# Side-chain replacements in a nanobody directed at YqfC

The target was the sporulation protein YqfC from Heliobacteriaceae, or possibly one domain of it: MAWERGKQRLQKALAGFLEMPKDVLLDYPKITMIGNVQLVLENHRGIVEYADERIRVGITGGQLEIIGEQLVLRTILPEELVVEGRIRQLNYFK

The starting design was a 124-residue nanobody: QVQLVESVGGLVQPGDSLRLSCAASGPKTKPIVTAWFRQVPGKEREFVSHILVTGDTKYADSVEGRFTISRDSAKRTVYLQMNTLAPEDTAAYYCAATLVYFGDDLGEEDYSSWGQGTLVTVSS

The two are predicted to dock like this:
């Protein structure tokens, strides 16, 4: 009984560590979408291009390209962008 | 590659108001930040105000409360409404824009496009 309790505690601790999101460790971008009408981007590295049909944003390892129609930047914060519009495509570039 | 054209300035009296405009033209890429700078002859160019594409604004302490920056996105035009003008506001006014944005601490060197400048003279 005691050895199974200790084993379970160790397994739970390892599972918790292994479930740590990689973006915490590597500062990767985090993208959250509501359908195709809103995109929230966290951990961005600035805006590289802004047009009605295309927004390019710096991210770790390259750029994120957002393609769509009537794209607007609703929010620009140091670590968060909010894009609204009709989003059709997301591309990663180096 | 974005081209900026300022409106004609003017000669005004102390206490008057004047509105400057800065029209952007060129490719589909839009400015992320548009700003006004001014330069008195013989002095360094100084920041006046900026506006982000989101509508967020910033003002130099010397003009806050008197000047208002605004944007009409449909006309691709940024305005500077200058109220309660005084002789110390006499300067060449320049609009400037950047197509990129990496943070809030923008200096003169961060702006890639500049208008040719327009003179505002406030009589003494």
């Amino acid at each position: 009984m005691a050895w199974e309790r200790g084993k379970q505690r160790l397994q739970k601790a390892l599972a918790g560590f292994l479930e740590m999101p990689k973006d915490v460790l590597l500062d990767y971008p985090k993208i959250t979408m509501i359908g195709n009408v809103q995109l929230v981007l966290e951990n961005h590295r600035g805006i590289v291009e802004y047009a009605d049909e295309r927004i390019r944003v710096g991210i770790t390892g390259g750029q994120l390209e957002i393609i769509g129609e009537q794209l607007v930047l609703r929010t620009i914060l140091p670590e968060e962008l909010v894009v609204e519009g009709r989003i059709r495509q997301l591309n990663y570039f180096k | 590659q974005v081209q900026l054209v300022e409106s004609v300035g003017g000669l005004v009296q102390p206490g008057d108001s004047l509105r400057l405009s800065c029209a952007a033209s060129g490719p589909k890429t839009k400015p992320i930040v548009t700003a006004w700078f001014r330069q008195v002859p013989g002095k360094e160019r100084e920041f006046v105000s900026h506006i982000l594409v989101t509508g967020d604004t910033k003002y130099a302490d010397s003009v806050e409360g008197r000047f208002t920056i605004s944007r009409d996105s449909a006309k691709r035009t940024v305005y500077l409404q200058m109220n309660t003008l005084a002789p110390e506001d006499t300067a060449a006014y320049y609009c400037a824009a950047t197509l990129v944005y990496f943070g809030d601490d923008l200096g003169e060197e961060d702006y890639s496009s500049w208008g040719q400048g327009t003179l505002v003279t406030v009589s003494s």

All structures and binding outcomes were computed, with none measured. Numbering ran sequentially along each chain rather than by an antibody scheme.

The nanobody sat mainly on two stretches of target strand, R45 to A51 and L73 to I76. Backbone hydrogen bonds joined its K30 to target Y50 and its Y101 to target I47. CDR1 made polar contacts with the target's acidic E49, D52 and E53, and rested I32 on target I47 and Y50. In CDR2, V53 met target Y50 and L73, while T54 met target T75 and I76. In CDR3, V100, Y101 and F102 lay against target V48, I76 and G46, respectively.

## 1. T29->S

Binder T29 donated or accepted a hydrogen bond at target E49. Its replacement with serine was best thought of as neutral for predicted binding, and the start remained the working design. S29 kept the bond, suggesting that threonine's extra methyl group contributed little.

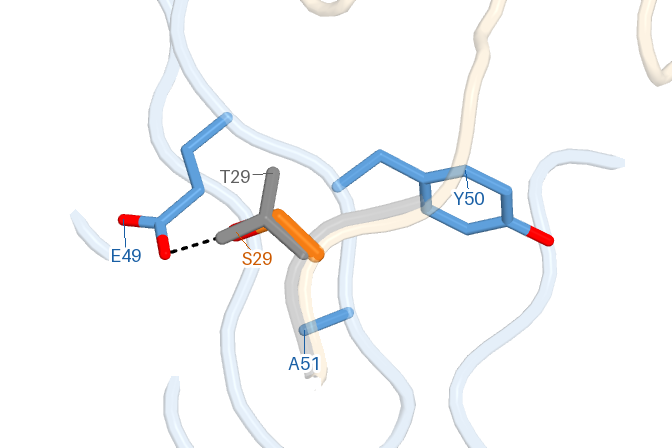
T29->S near target E49, Y50 and A51, with the old side chain in gray, the new one in orange and target residues in blue. Here and below, any dashes link polar atoms that lie close in one sampled model; some don't hold up in repeat predictions, and the text doesn't count them.

## 2. L99->W

Binder L99, in CDR3, only grazed target I47, V48 and E49. What tryptophan did to predicted binding was weaken it greatly, so leucine stayed. The variant could not be placed reliably on the target. The large indole may have crowded the interface or disturbed the loop.

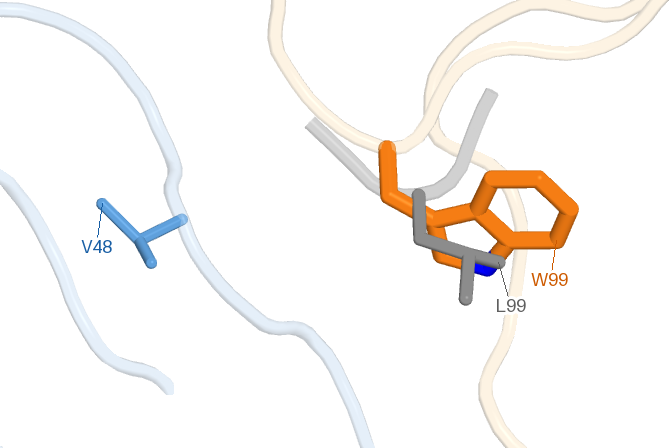
L99->W beside target V48.

## 3. F102->Y

Binder F102 lay against target G46. The tyrosine variant, assessed against the target, showed a loss in predicted affinity and was dropped. Y102 still covered G46 and also reached target R45, so the contacts did not explain the loss.

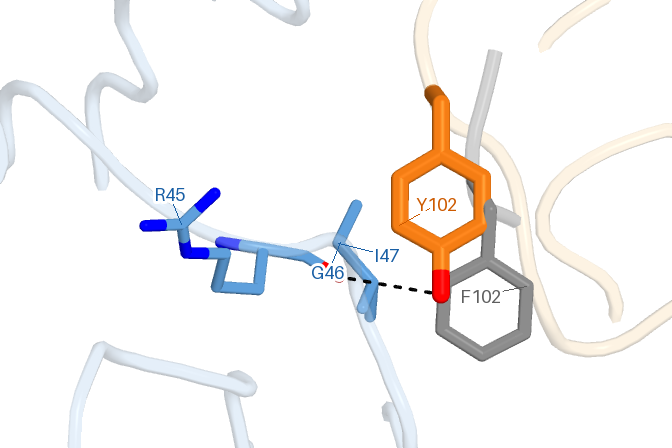
F102->Y with target R45, G46 and I47.

## 4. I32->W

Binder I32 made hydrophobic contact with target I47 and Y50. Basically, tryptophan pushed predicted binding far downward, and it was discarded. No dependable bound arrangement emerged. The space between the two proteins was probably too tight here for a rigid double ring.

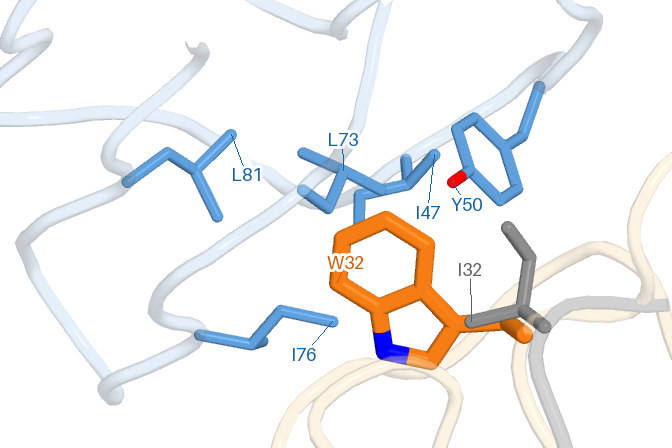
I32->W laid onto the earlier design's pose, with target I47, Y50, L73, I76 and L81.

## 5. K30->S

Besides its backbone bond, binder K30 leaned on target Y50 and formed a salt bridge with target D52. Serine amounted to a downgrade in predicted binding and was not kept.

S30 retained only the backbone bond, and binder K28 lost its salt bridge to target E53. New contacts from binder T54 to target L73 and R74, and from binder F102 to target R45, did not compensate. Serine was probably too short to cover Y50 or reach D52.

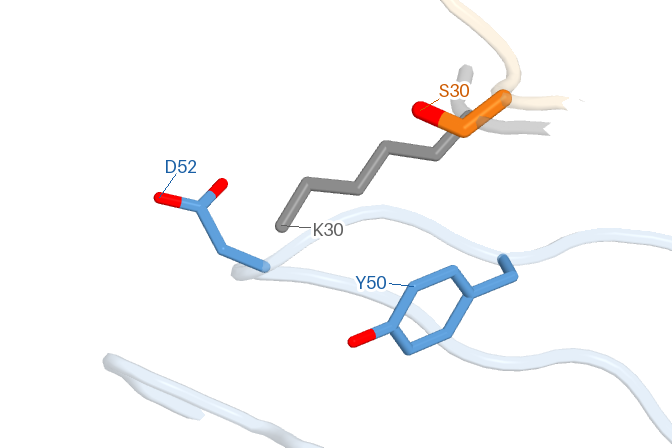
K30->S with target Y50 and D52.

## 6. I32->L and D104->P

Binder I32 rested on target I47 and Y50, while D104 in CDR3 had no lasting contact with the target. What the pair did to predicted binding was strengthen it, and both replacements entered the working design.

L32 kept the same partners, and P104 likewise made no steady contact. Elsewhere, binder T54 picked up target R74, and binder F102 picked up target V48. Leucine's different branching may have fitted better, or proline may have stiffened CDR3, but their effects could not be separated.

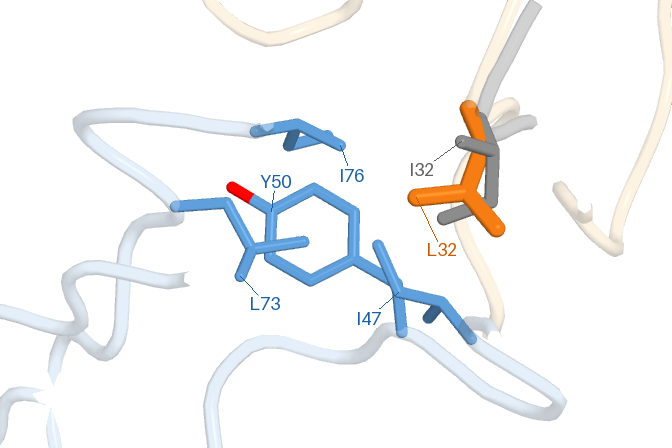
I32->L among target I47, Y50, L73 and I76.

## 7. K28->R and L99->Y

In the new working design, binder K28 only brushed target Y50, A51 and E53, and binder L99 lightly met target V48 and E49. The double variant showed a loss in computed affinity and was set aside.

R28 held no steady contact, Y99 only skimmed target I47, V48 and E49, and binder T54 lost target R74. Both replacements added bulk without gaining a firm partner, and either could have been responsible.

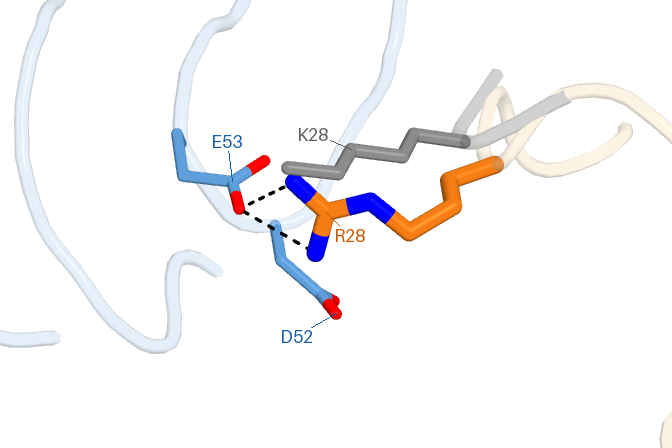
K28->R near target D52 and E53.

## 8. T29->Y and K30->V

Binder T29 now made only glancing contact with target E49, Y50 and A51, while K30 still engaged target Y50 and D52. Basically, the pair pushed predicted binding sharply downward, and neither was retained.

Y29 settled against target E49. V30 kept the backbone bond and packing with target Y50 but could not form the salt bridge. Leaving target D52 without this partner plausibly hurt, as with serine, although the new tyrosine may have shared the blame.

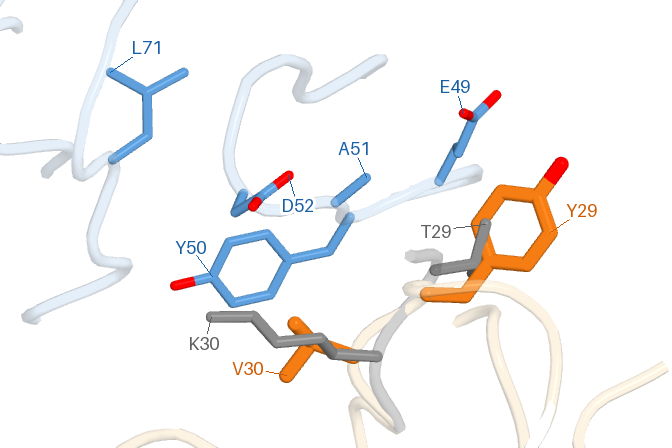
K30->V and T29->Y with target E49, Y50, A51, D52 and L71.

## 9. Y101->I

Binder Y101 bonded to the backbone of target I47 and pressed against target I76. Isoleucine was best read as a large downgrade in predicted binding, so tyrosine stayed.

I101 preserved both interactions, but neighbouring F102 came away from target G46. A compact, beta-branched side chain may have been a poor substitute for the broad ring, covering the surface differently and shifting the loop.

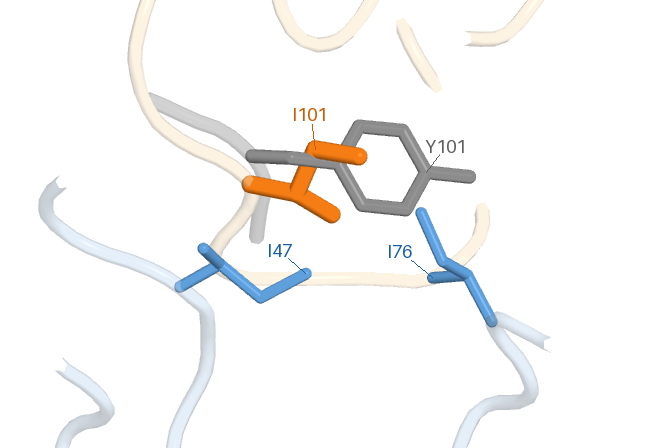
Y101->I with target I47 and I76.

## 10. K30->H

Binder K30 joined target Y50 through both backbone and side chain, and paired its charge with target D52. What histidine did to predicted binding was strengthen it, and H30 joined the working design.

It kept both interactions with Y50, added packing against target A51 and exchanged the salt bridge for a hydrogen bond to D52. A salt bridge therefore appeared unnecessary. The ring probably suited this spot by combining a flat packing surface with a polar group that reached D52, which neither serine nor valine offered.

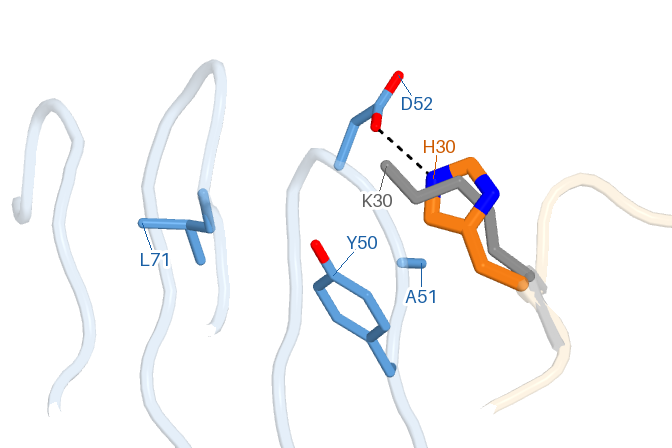
K30->H with target Y50, A51, D52 and L71.

## 11. L99->Y

Binder L99, still in faint contact with target V48 and E49, was this time changed to tyrosine alone. The variant showed a loss in predicted affinity and was dropped.

Y99 touched the same residues just as lightly, so the contacts gave no explanation. Taken with the tryptophan result, this hinted that large aromatic rings here disturbed the nanobody's own loop packing.

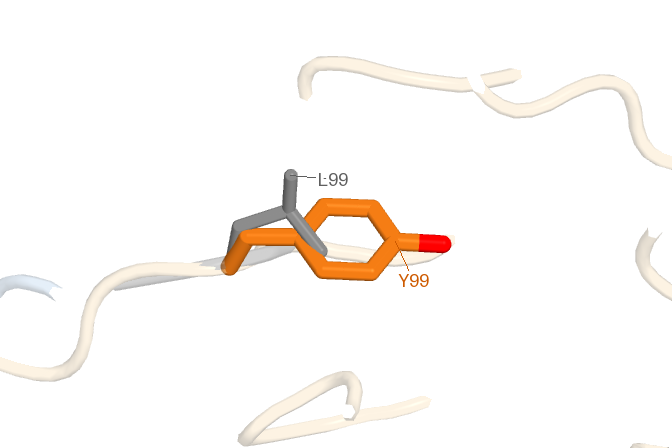
L99->Y, with no target residue near enough to be drawn.

## 12. L32->D

Binder L32 sat against target I47 and Y50. Basically, aspartate drove predicted binding steeply downward, and leucine remained. The complex had no trustworthy arrangement from which to read contacts. Burying a carboxylate on this hydrophobic patch would probably have stripped away its water without supplying a compensating charge.

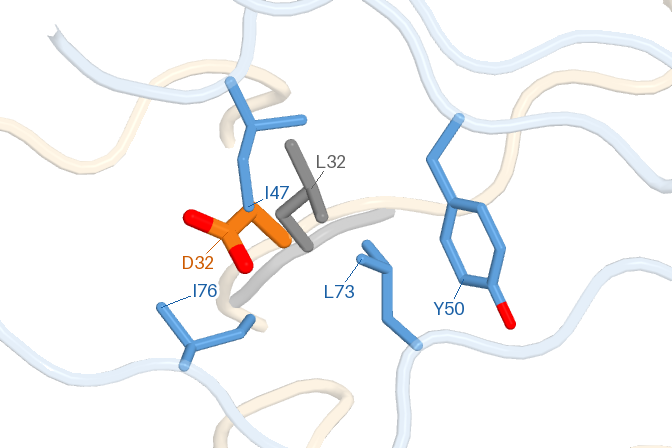
L32->D laid onto the earlier design's pose, with target I47, Y50, L73 and I76.

## 13. T29->F and H30->K

Binder T29 skimmed target E49, Y50 and A51, while binder H30 engaged target Y50, A51 and D52. The pair counted as a downgrade in predicted binding and was not carried forward.

F29 lay against target E49, and K30 restored the salt bridge to target D52 but gave up A51. Undoing step 10 could have accounted for the loss, so phenylalanine's own effect stayed uncertain.

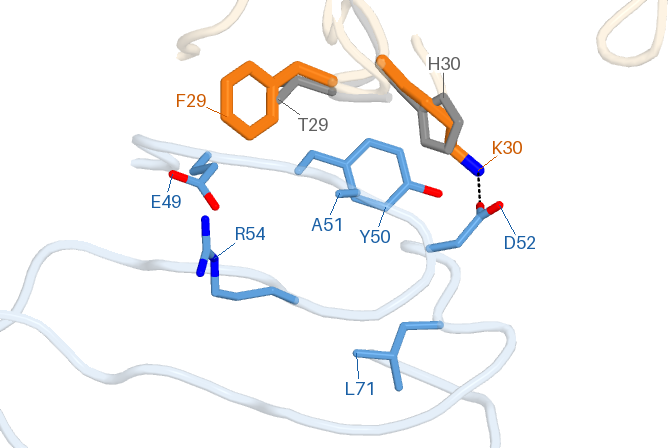
H30->K and T29->F with target E49, Y50, A51, D52, R54 and L71.

## 14. T54->V

Binder T54 lay along target R74, T75 and I76. What valine did to modelled binding was strengthen it, and V54 entered the working design.

It kept those partners and added target L73, which neighbouring binder V53 released. Valine has nearly the shape of threonine, with a methyl in place of the hydroxyl. That hydroxyl had shown no hydrogen bond to the target, so a fully nonpolar side chain probably better matched the surface around L73 and I76.

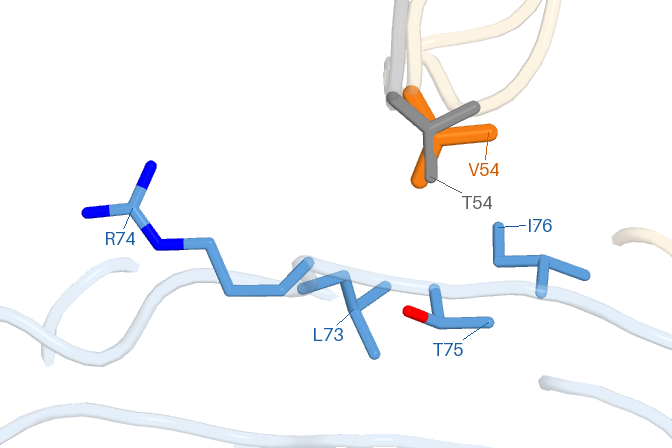
T54->V along target L73, R74, T75 and I76.

## 15. L99->V and Y101->Q

Binder L99 grazed target V48 and E49, while binder Y101 held the backbone of target I47 and covered target I76. The variant, assessed against the target, showed a large loss in predicted affinity and was discarded.

V99 remained peripheral, and Q101 kept the backbone bond but lost I76. Binder V54 also lost target L73 and R74, and binder F102 lost target G46. The resemblance to step 9 suggested that removing the tyrosine ring mattered, though valine's share was unknown.

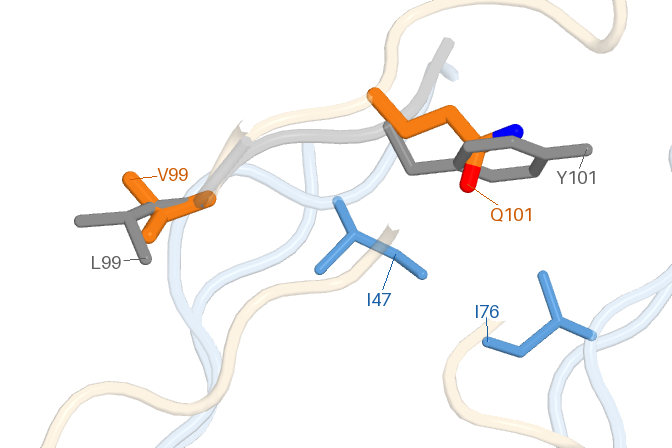
Y101->Q and L99->V with target I47 and I76.

## 16. F102->Y

Binder F102 now rested on both target G46 and V48, a different setting from step 3. Basically, tyrosine moved predicted binding almost nowhere, and phenylalanine stayed.

Y102 kept G46 but lost V48. The added hydroxyl had helped in neither setting, and the contacts did not reveal why it was tolerated in this one.

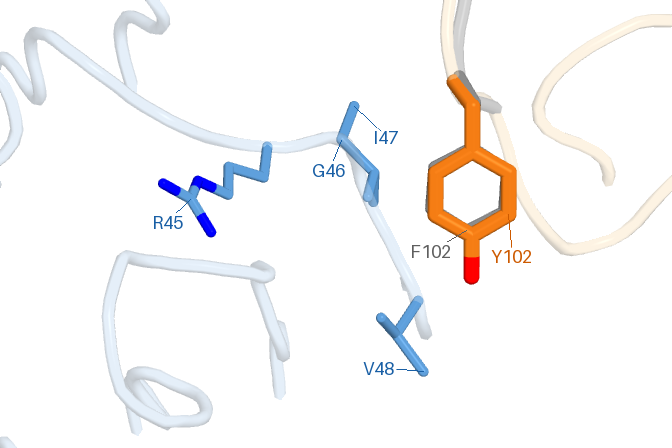
F102->Y with target R45, G46, I47 and V48.

## 17. L32->F

Binder L32 was nestled against target I47 and Y50. Phenylalanine proved a large downgrade in predicted binding, so leucine was kept.

F32 touched those residues plus target L73 and I76, and binder Y101 gained packing against target I47. However, binder V54 lost target L73 and R74. The ring may have wedged into space that CDR2 needed, consistent with the size limit suggested by tryptophan. Reaching more of the target did not mean a better fit.

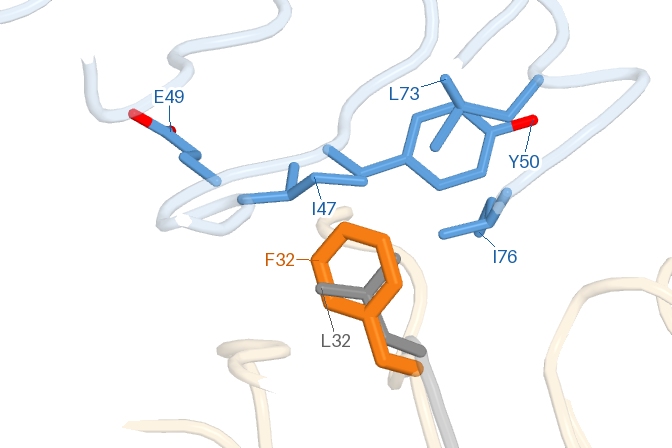
L32->F among target I47, E49, Y50, L73 and I76.

## The final design and what the target favored

The best design came from step 14 and carried K30->H, I32->L, T54->V and D104->P. It was predicted to bind far better than the start, with a confidently modelled interface.

Final sequence: QVQLVESVGGLVQPGDSLRLSCAASGPKTHPLVTAWFRQVPGKEREFVSHILVVGDTKYADSVEGRFTISRDSAKRTVYLQMNTLAPEDTAAYYCAATLVYFGPDLGEEDYSSWGQGTLVTVSS

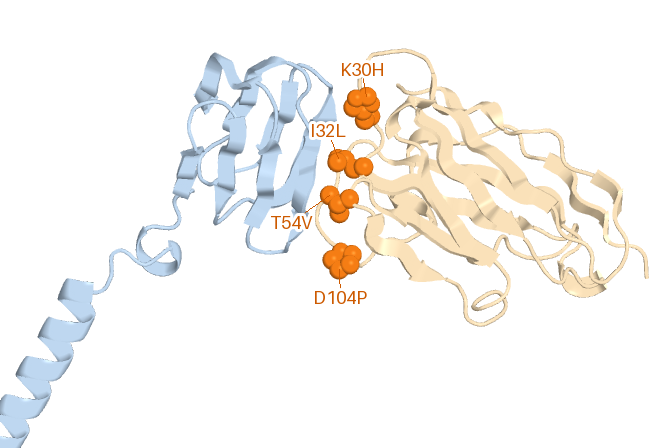
The whole final complex, with the target in pale blue, the binder in pale orange and side chains that differ from the start as orange spheres.

The predictions favored a largely hydrophobic interface built around backbone bonds from binder positions 30 and 101 to target Y50 and I47. The side chains there mattered too. Position 30 did best with histidine, which packed against the target while bonding to its D52, and position 101 did best with tyrosine.

Binder position 32 called for a medium-sized aliphatic residue against target I47 and Y50, although leucine's advantage was seen only together with P104. Position 54 favored nonpolar valine along target L73 to I76. Phenylalanine at 102 covered target G46 and V48 and gained nothing from a hydroxyl. Binder V53 and V100 completed the surface but were never varied.

On the binder, the predictions argued against aromatic rings or a negative charge at 32, large aromatics at 99, short side chains at 30 and removal of the ring at 101. Larger residues at 28 and 29, tested only alongside other replacements, showed no benefit.